User: The target is a peptidase from Phyllobacteriaceae. Its site combines loops, short helices and strand residues, with both hydrophobic and charged side chains.

Target: MTAFCVYVGSKDVRLLTDGLAIGRYPGAAVPPVTKVRRLRDFGAMTLRGAESMLEWFAERASSATTFEEAVLLVQRAVIERQKTDLSLAYQLVFCGWSALNGPQAYFVAGQAAGEKLPAGAMNPIAPLLTAPSLSQSEIFAFLHQSNDRERDFPGLMDKLVETDLTGTFGAFCEQTVISETGVRSEIVRRYGATRPLDRSYLVALGDDTALPTVFQRALARSA

Starting minibinder: MKKYKANVEFYDLETDELLEQFELDVTEEEIEDMKSKVGPPFAGIVKLPSGKRVLGIASIREV

The predicted pose of the binder on its target:
């Protein structure tokens, strides 16, 4: 699971991603991982969903030499995905520097996932998007009460991690900055260690134990 | 009064593909229920109505 934040400024676009990896198998330590794929020197993308889906979109955009070309290739990849497999959910963020328009970012959801956006639509981000969503007061504080949004931006990931009652985000915050001069990434926060997911833990939910109410409610919607 | 949202994701155990995603408003009682049955991260094997076994992950935050 990935947390991300995107801020489209006047001179750059900034992308935050967490570094927590959750393993499927018992006893396996899962080291922190980058969740960002670069598009040459003009862009980057991240995805909530399977890592293989991020790789799939990155591969489809890999021949682009400009951000505008990458937008077209991503649009085609979204259409192709919708023709072949409508059952898969994903949330893609795709950021870059346009030679014509400066910093830009787009959001695409593979299915309607609680947001009022058509599946597969390329939606411009203006100026902020987070997943999971921040509260209205947190958004307001950043957009309207910050003295220095660029300095304060990494604090949005701190809020997502601090309010995460589940231990599903963390390890680090990687900030990717995309400007006229290129793409730079750096770890700007480190959070405490998280427990690896183990297989005995996975089995306990699926077999002979009472399923948590939250999962029961989600299953009722799945039907 | 405190409010909480859960984002629940179901992943294919073989392919790691995200199969379904749900957002739910949840209560403190539901959070305590989750904690009593699952430690962080709130994840486990879930059986879908079809009988398919999937990885379920819940992320819950105060909003």
């Amino acid at each position: 699971m990935t947390a991300f934040c995107v801020y489209v400024g006047s001179k750059d676009v900034r992308l935050l991603t967490d570094g927590l990896a959750i393993g499927r198998y018992p006893g396996a330590a899962v080291p922190p991982v980058t969740k960002v794929r670069r598009l040459r020197d003009f862009g980057a993308m991240t995805l909530r969903g399977a890592e293989s889906m991020l790789e799939w979109f990155a591969e489809r955009a890999s021949s682009a030499t400009t951000f505008e070309e990458a937008v077209l290739l991503v649009q085609r990849a979204v259409i192709e995905r919708q023709k072949t497999d409508l059952s898969l959910a994903y949330q893609l963020v795709f950021c870059g520097w346009s030679a014509l328009n400066g910093p830009q970012a787009y959001f695409v959801a593979g299915q309607a996932a609680g947001e009022k956006l058509p599946a597969g639509a390329m939606n411009p981000i203006a100026p902020l998007l987070t997943a999971p969503s921040l509260s209205q007061s947190e958004i307001f504080a950043f957009l309207h009460q910050s003295n220095d949004r660029e300095r304060d931006f990494p604090g949005l990931m701190d809020k997502l991690v601090e309010t995460d009652l589940t231990g599903t985000f963390g390890a680090f915050c990687e900030q990717t900055v995309i400007s006229e001069t290129g793409v730079r990434s750096e770890i700007v926060r480190r959070y405490g260690a998280t427990r690896p997911l183990d297989r005995s833990y996975l089995v306990a939910l699926g077999d002979d134990t009472a399923l948590p109410t939250v999962f029961q409610r989600a299953l009722a919607r799945s039907a | 009064m405190k409010k909480y949202k859960a984002n629940v994701e179901f992943y294919d155990l073989e392919t790691d593909e995200l199969l379904e995603q749900f957002e739910l408003d949840v209560t403190e009682e539901e959070i305590e229920d989750m904690k009593s049955k699952v430690g962080p991260p709130f994840a486990g094997i879930v059986k879908l109505p079809s009988g398919k076994r999937v990885l379920g992950i819940a992320s819950i935050r105060e909003v």

How does the binder sit there?

Model: Its starting placement is uncertain. All structures here, and all verdicts on whether binding rises, falls or holds, are computed rather than measured.

User: What does Y11F+L24V+K47H do to the binder's strands?

Model: None of the original residues has a reliable target contact. The mutant underperforms in silico and is not carried forward. Its placement is also uncertain, so contacts cannot explain why.

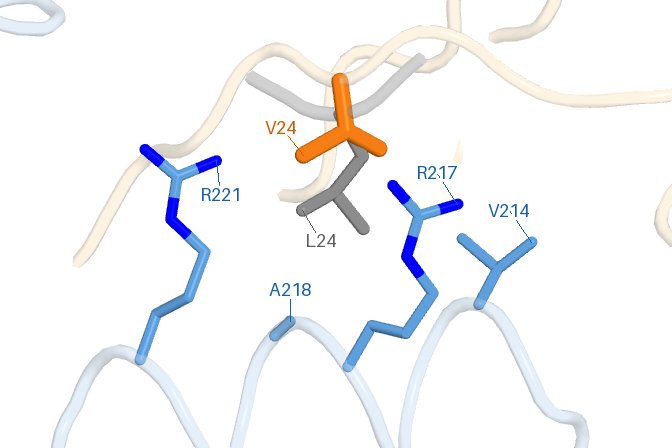
L24V near target Val214, Arg217 and Arg221, with old side chains gray, new ones orange and target residues blue. Only one of the repeated predictions is pictured each time, with dashes for its possible hydrogen bonds; some don't hold up in repeat predictions, and the text doesn't count them.

User: What about E9L+E17K, replacing a strand and a loop glutamate, neither with known partners?

Model: The modelled interaction is about the same, so the start stays. Removing these negative charges yields no dependable pose.

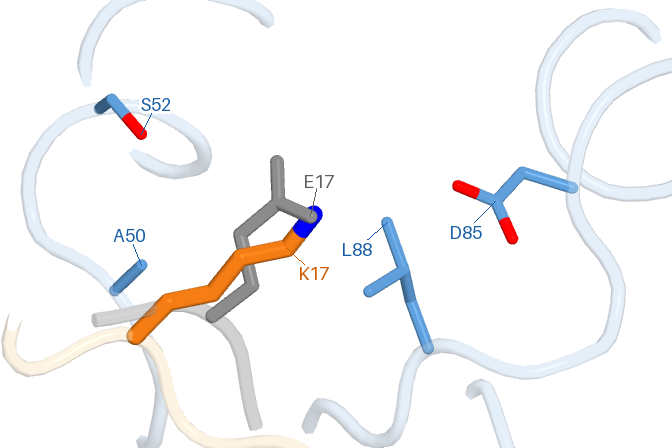
E17K with target Ala50, Asp85 and Leu88.

User: And L55V+E62K, in the fourth strand, where contacts are likewise undefined?

Model: The prediction is essentially level. A smaller hydrophobe and a charge reversal leave the placement unresolved, and neither is kept.

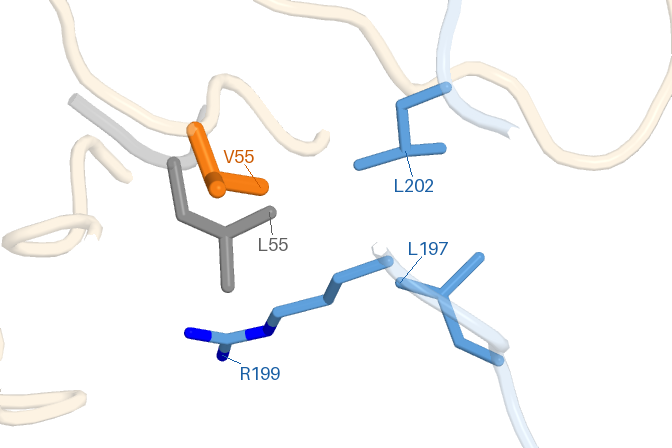
L55V with target Leu197, Arg199 and Leu202.

User: E30P+P40V+F42Y alters the helix and a loop, again without established partners. How does it fare?

Model: It comes out behind in the prediction and is dropped. Proline can disrupt a helix, but with no trustworthy pose and simultaneous substitutions, that is only a guess.

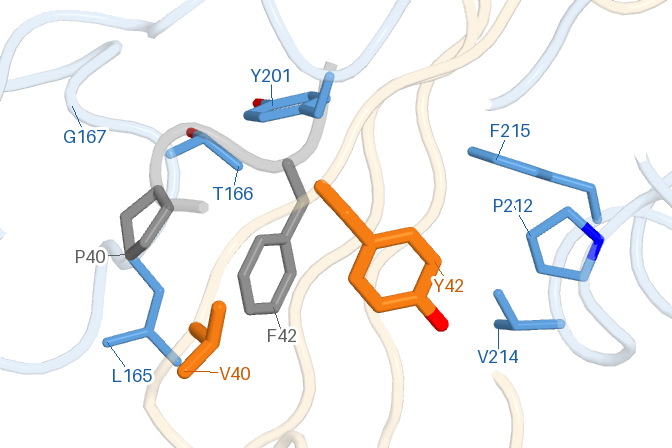
F42Y and P40V with target Leu165, Thr166 and Phe215.

User: L19R+L24Q makes second-strand leucines polar. Neither has a defined contact. What happens?

Model: Predicted binding hardly changes, and the start remains the best design so far. Contacts do appear: Arg19 forms a salt bridge with target Asp85, hydrogen-bonds to Ser87 and Gln111, and rests on Leu88. Gln24 bonds to the target's Val214 backbone and lies against Arg217. Plausible contacts alone evidently need not improve a design.

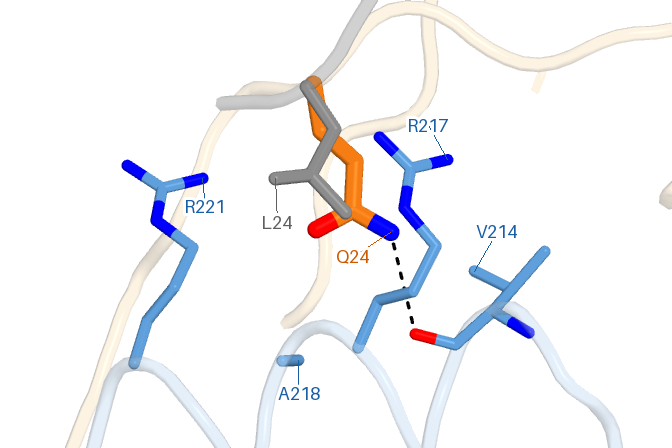
L24Q with target Val214, Arg217 and Ala218.

User: What of L13I+P40Y, at loop residues with no settled partners?

Model: This mutant is expected to be a stronger binder and becomes the best design so far. Tyr40 lies against target Leu165 and Thr166 and hydrogen-bonds to their backbone, while Ile13 has no consistent contact. Tyrosine's ring and hydroxyl may suit that exposed loop, though neither substitution is tested alone.

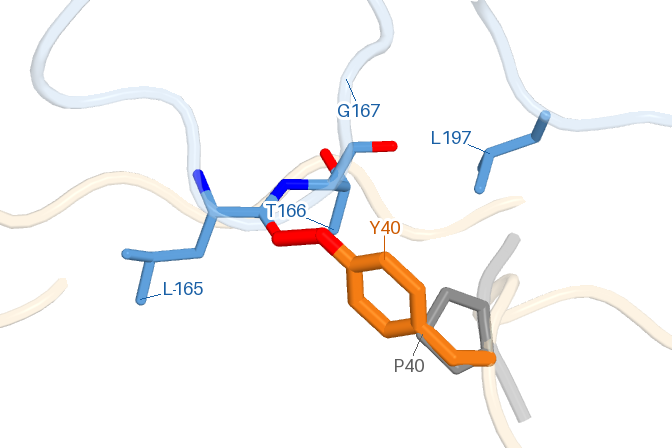
P40Y with target Leu165, Thr166 and Leu197.

User: Now P41I+R61I. Pro41 touches target Leu197. Arg61 lies along Leu134, Leu160 and Thr163, hydrogen-bonds to Thr163 and the Ser133 backbone, and pairs with Glu138.

Model: The modelled interaction gets much weaker, and the mutant is discarded. No reliable pose remains. Isoleucine lacks arginine's reach, charge and hydrogen-bond donors, a likely cost, although losing proline's rigidity could also matter.

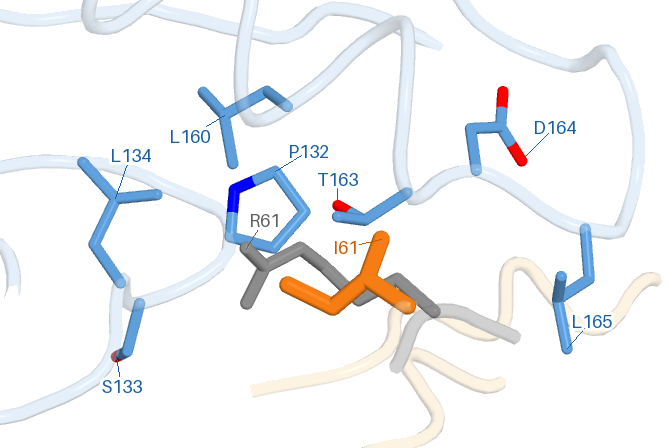
R61I with target Ser133, Leu134, Leu160 and Thr163.

User: How about L18V+E20N? Leu18 contacts target Gly49 and Ala89, with a backbone-to-backbone hydrogen bond to Ala89. Glu20 bonds to Ser222.

Model: It comes out far ahead in the prediction, and both substitutions are kept. Val18 retains the Gly49 contact and backbone bond, while Asn20 only grazes target Ala89, Gln111 and Ser222. Binder Lys5 and Asn7 now reach target Ser133 and Pro132, respectively, and binder Gln21 trades its bond with Gln91 for one to the Arg48 backbone. Shorter side chains may let the neighboring strands settle closer.

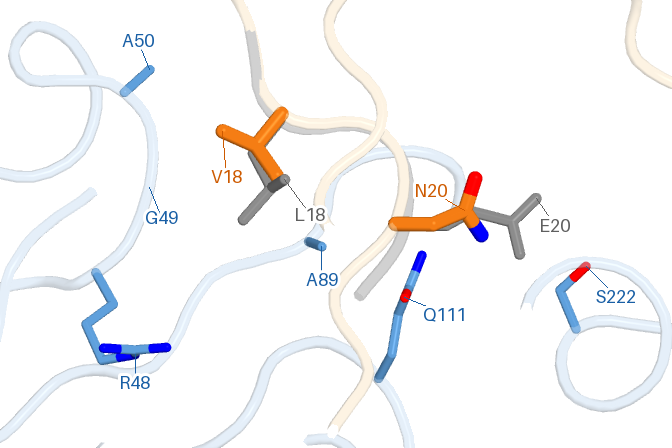
L18V and E20N with target Gly49, Ala89, Gln111 and Ser222.

User: Consider D33E+M34L+E62R. In the helix, Asp33 hydrogen-bonds to target Thr213, and Met34 meets Pro212, Val214 and Phe215. Glu62 shares a backbone bond with Thr163.

Model: The combination is predicted to stabilize the complex, making it the best design so far. Glu33 keeps the Thr213 bonds and adds packing against Pro212 and Thr213. Leu34 holds Pro212 and Phe215 but releases Val214, and Arg62 preserves the backbone bond.

Binder Glu30, Lys37 and Leu48 gain contacts with target Val214, Ala210 and Leu219, respectively, while some with Ala218 and Arg221 fade. The helix may fit better, but the credit is shared.

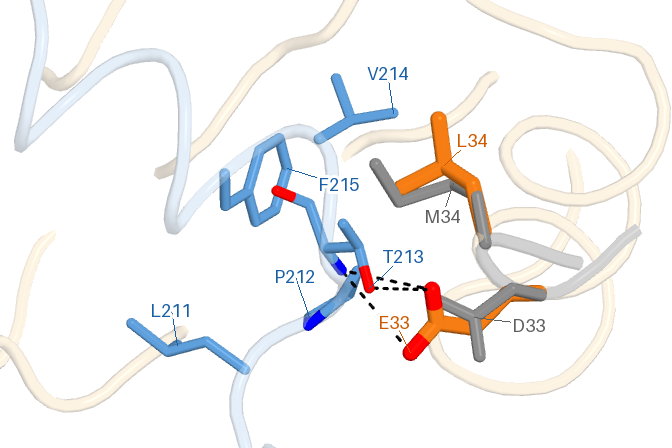
D33E and M34L with target Pro212, Thr213, Val214 and Phe215.

User: What does I13L+K35F+S59T do? Ile13 now touches target Tyr25 and bonds through its backbone to Arg24. Lys35 has no regular partner. Ser59 sits against Met1 and Thr168, hydrogen-bonding to Thr166 and Thr168.

Model: It is expected to be a much weaker binder and is set aside. Its placement becomes uncertain. Threonine keeps the hydroxyl, but its extra methyl might crowd the target's threonines; the other substitutions could equally be responsible.

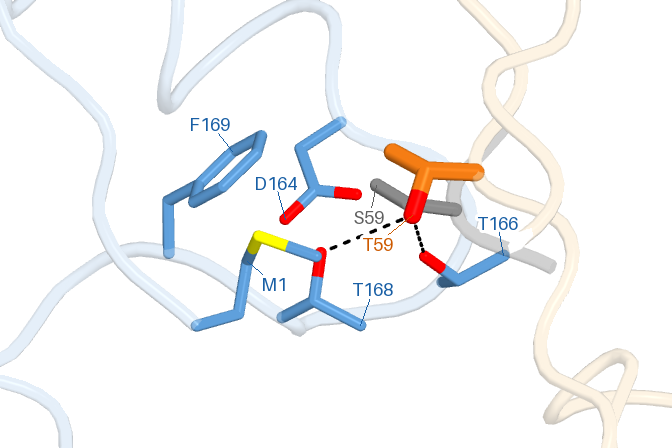
S59T with target Met1, Thr166 and Thr168.

User: And I13L+E30M+K35F? Ile13 and Lys35 begin as before. Glu30 lies against target Thr213, Val214 and Arg217, forming a salt bridge with the arginine.

Model: This one underperforms badly in silico, loses its defined pose and is dropped. Methionine cannot make the salt bridge, and phenylalanine may leave a hydrophobic ring exposed.

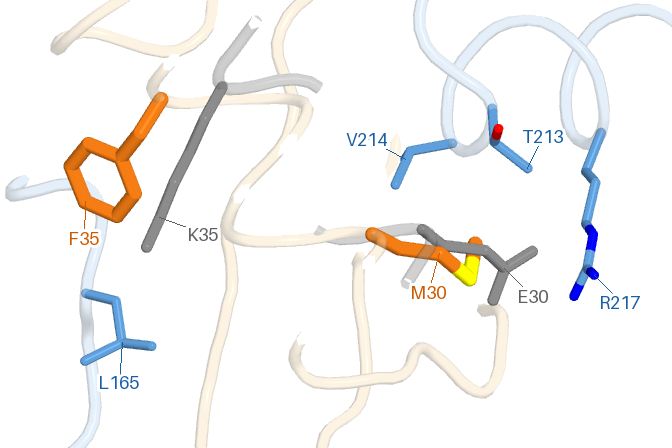
E30M and K35F with target Thr213, Val214 and Arg217.

User: What about K35F+G44M+S59T? Gly44 just brushes target Leu202 and Val203, Ser59 has its threonine partners, and Lys35 has none.

Model: The prediction puts it far behind, with no dependable pose, so it is not kept. Methionine may not fit where glycine sits. K35F recurs in these weaker predictions, which makes it suspect, but it never appears alone.

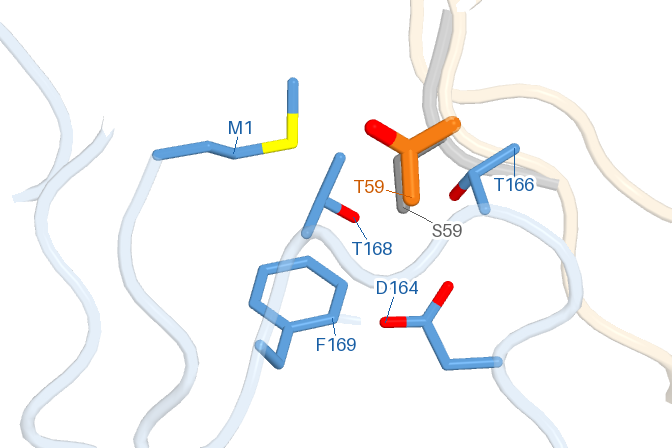
S59T in superposition with target Met1, Thr166 and Thr168.

User: Take V18I+N20S+I60S. Val18 contacts target Gly49 and Ala89, and Asn20 now rests on Leu219 and Ser222. Ile60 leans on Thr166, its backbone bonding to Leu165 and Thr166.

Model: These substitutions are predicted to destabilize the complex greatly and are left out. Their contacts are unresolved. Serine at 60 could still form backbone bonds, but offers less packing and favors strands less than isoleucine. Position 18 may also have little spare room.

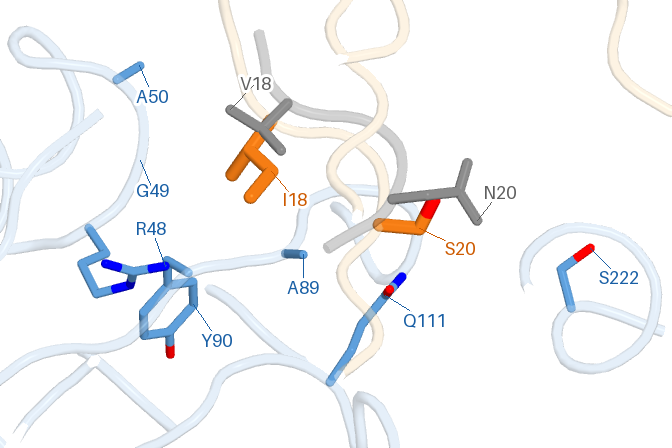
V18I and N20S with target Gly49, Ala89 and Ser222.

User: How does K5H+I13S+R61K fare? Lys5 touches target Ser133, and Ile13 meets Arg24 and Tyr25. Arg61 bonds to Ser133 and Thr163 and lies along Leu160 and Asp164.

Model: The modelled interaction weakens sharply, the pose is lost, and nothing carries forward. Lysine keeps the charge but, like isoleucine earlier, lacks the guanidinium group that can bridge several acceptors. Serine at 13 may also give up packing against target Tyr25.

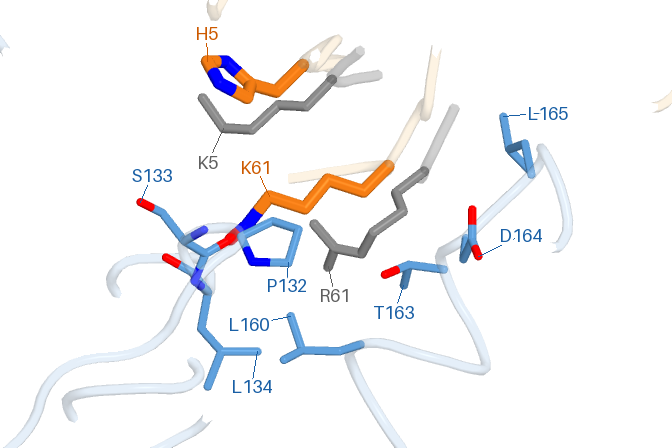
R61K and K5H with target Ser133, Leu160, Thr163 and Asp164.

User: And G56A+S59N+R62E? Gly56 skims target Phe215, Ser59 bonds to Thr166 and Thr168, and Arg62 has its backbone bond to Thr163.

Model: It falls far behind in silico and is dropped, with no reliable placement. Glu62 makes that same bond in an earlier design, so added bulk at 56 or 59 seems a likelier cause, though none is isolated.

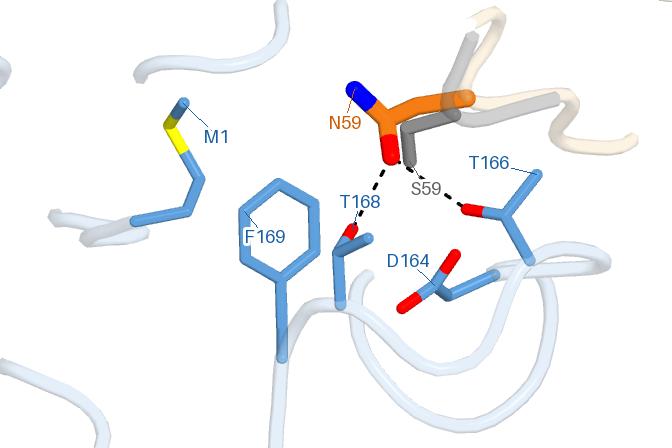
S59N with target Met1, Thr166 and Thr168.

User: Which design is best overall?

Model: The one carrying L13I+L18V+E20N+D33E+M34L+P40Y+E62R. It has a well-defined modelled interface and is predicted to bind far more strongly than the start.

Final design: MKKYKANVEFYDIETDEVLNQFELDVTEEEIEELKSKVGYPFAGIVKLPSGKRVLGIASIRRV

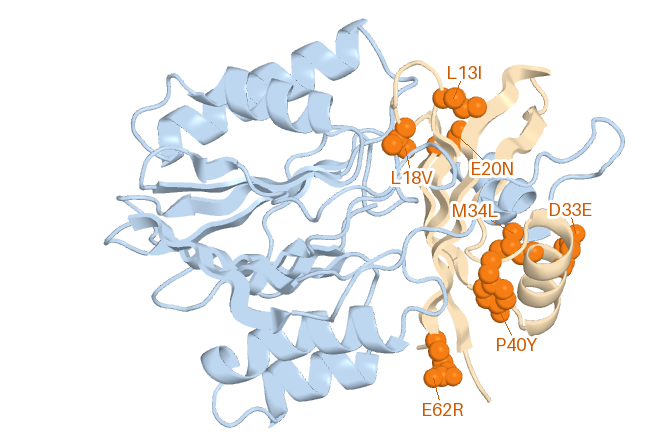
The final complex, with the target pale blue, the binder pale orange and side chains that differ from the start as orange spheres.

User: What does this target want from a binder?

Model: The predictions favor hydrophobic side chains at binder positions 8, 10, 34 and 46 around target Phe215. Nearby, Glu30 pairs with target Arg217 and Glu33 bonds to Thr213. Binder Asp16 complements target Arg24, while Lys47 and Arg53 complement Asp207.

Backbone bonds matter in the model too, joining binder Val18 to target Ala89, Ile45 to Val203 and Leu205, Ile60 to Leu165, and Arg62 to Thr163. The favored design has compact residues at 18 and 20, a small hydroxyl at 59, arginine at 61 and isoleucine at 13. Tyr40 accompanies an early gain but makes no steady contact in the final model.

The predictions discourage added bulk at 44, 56 or 59, phenylalanine at 35, and replacing Glu30, Ile60 or Arg61. Each warning rests on combined substitutions, so individual blame remains uncertain.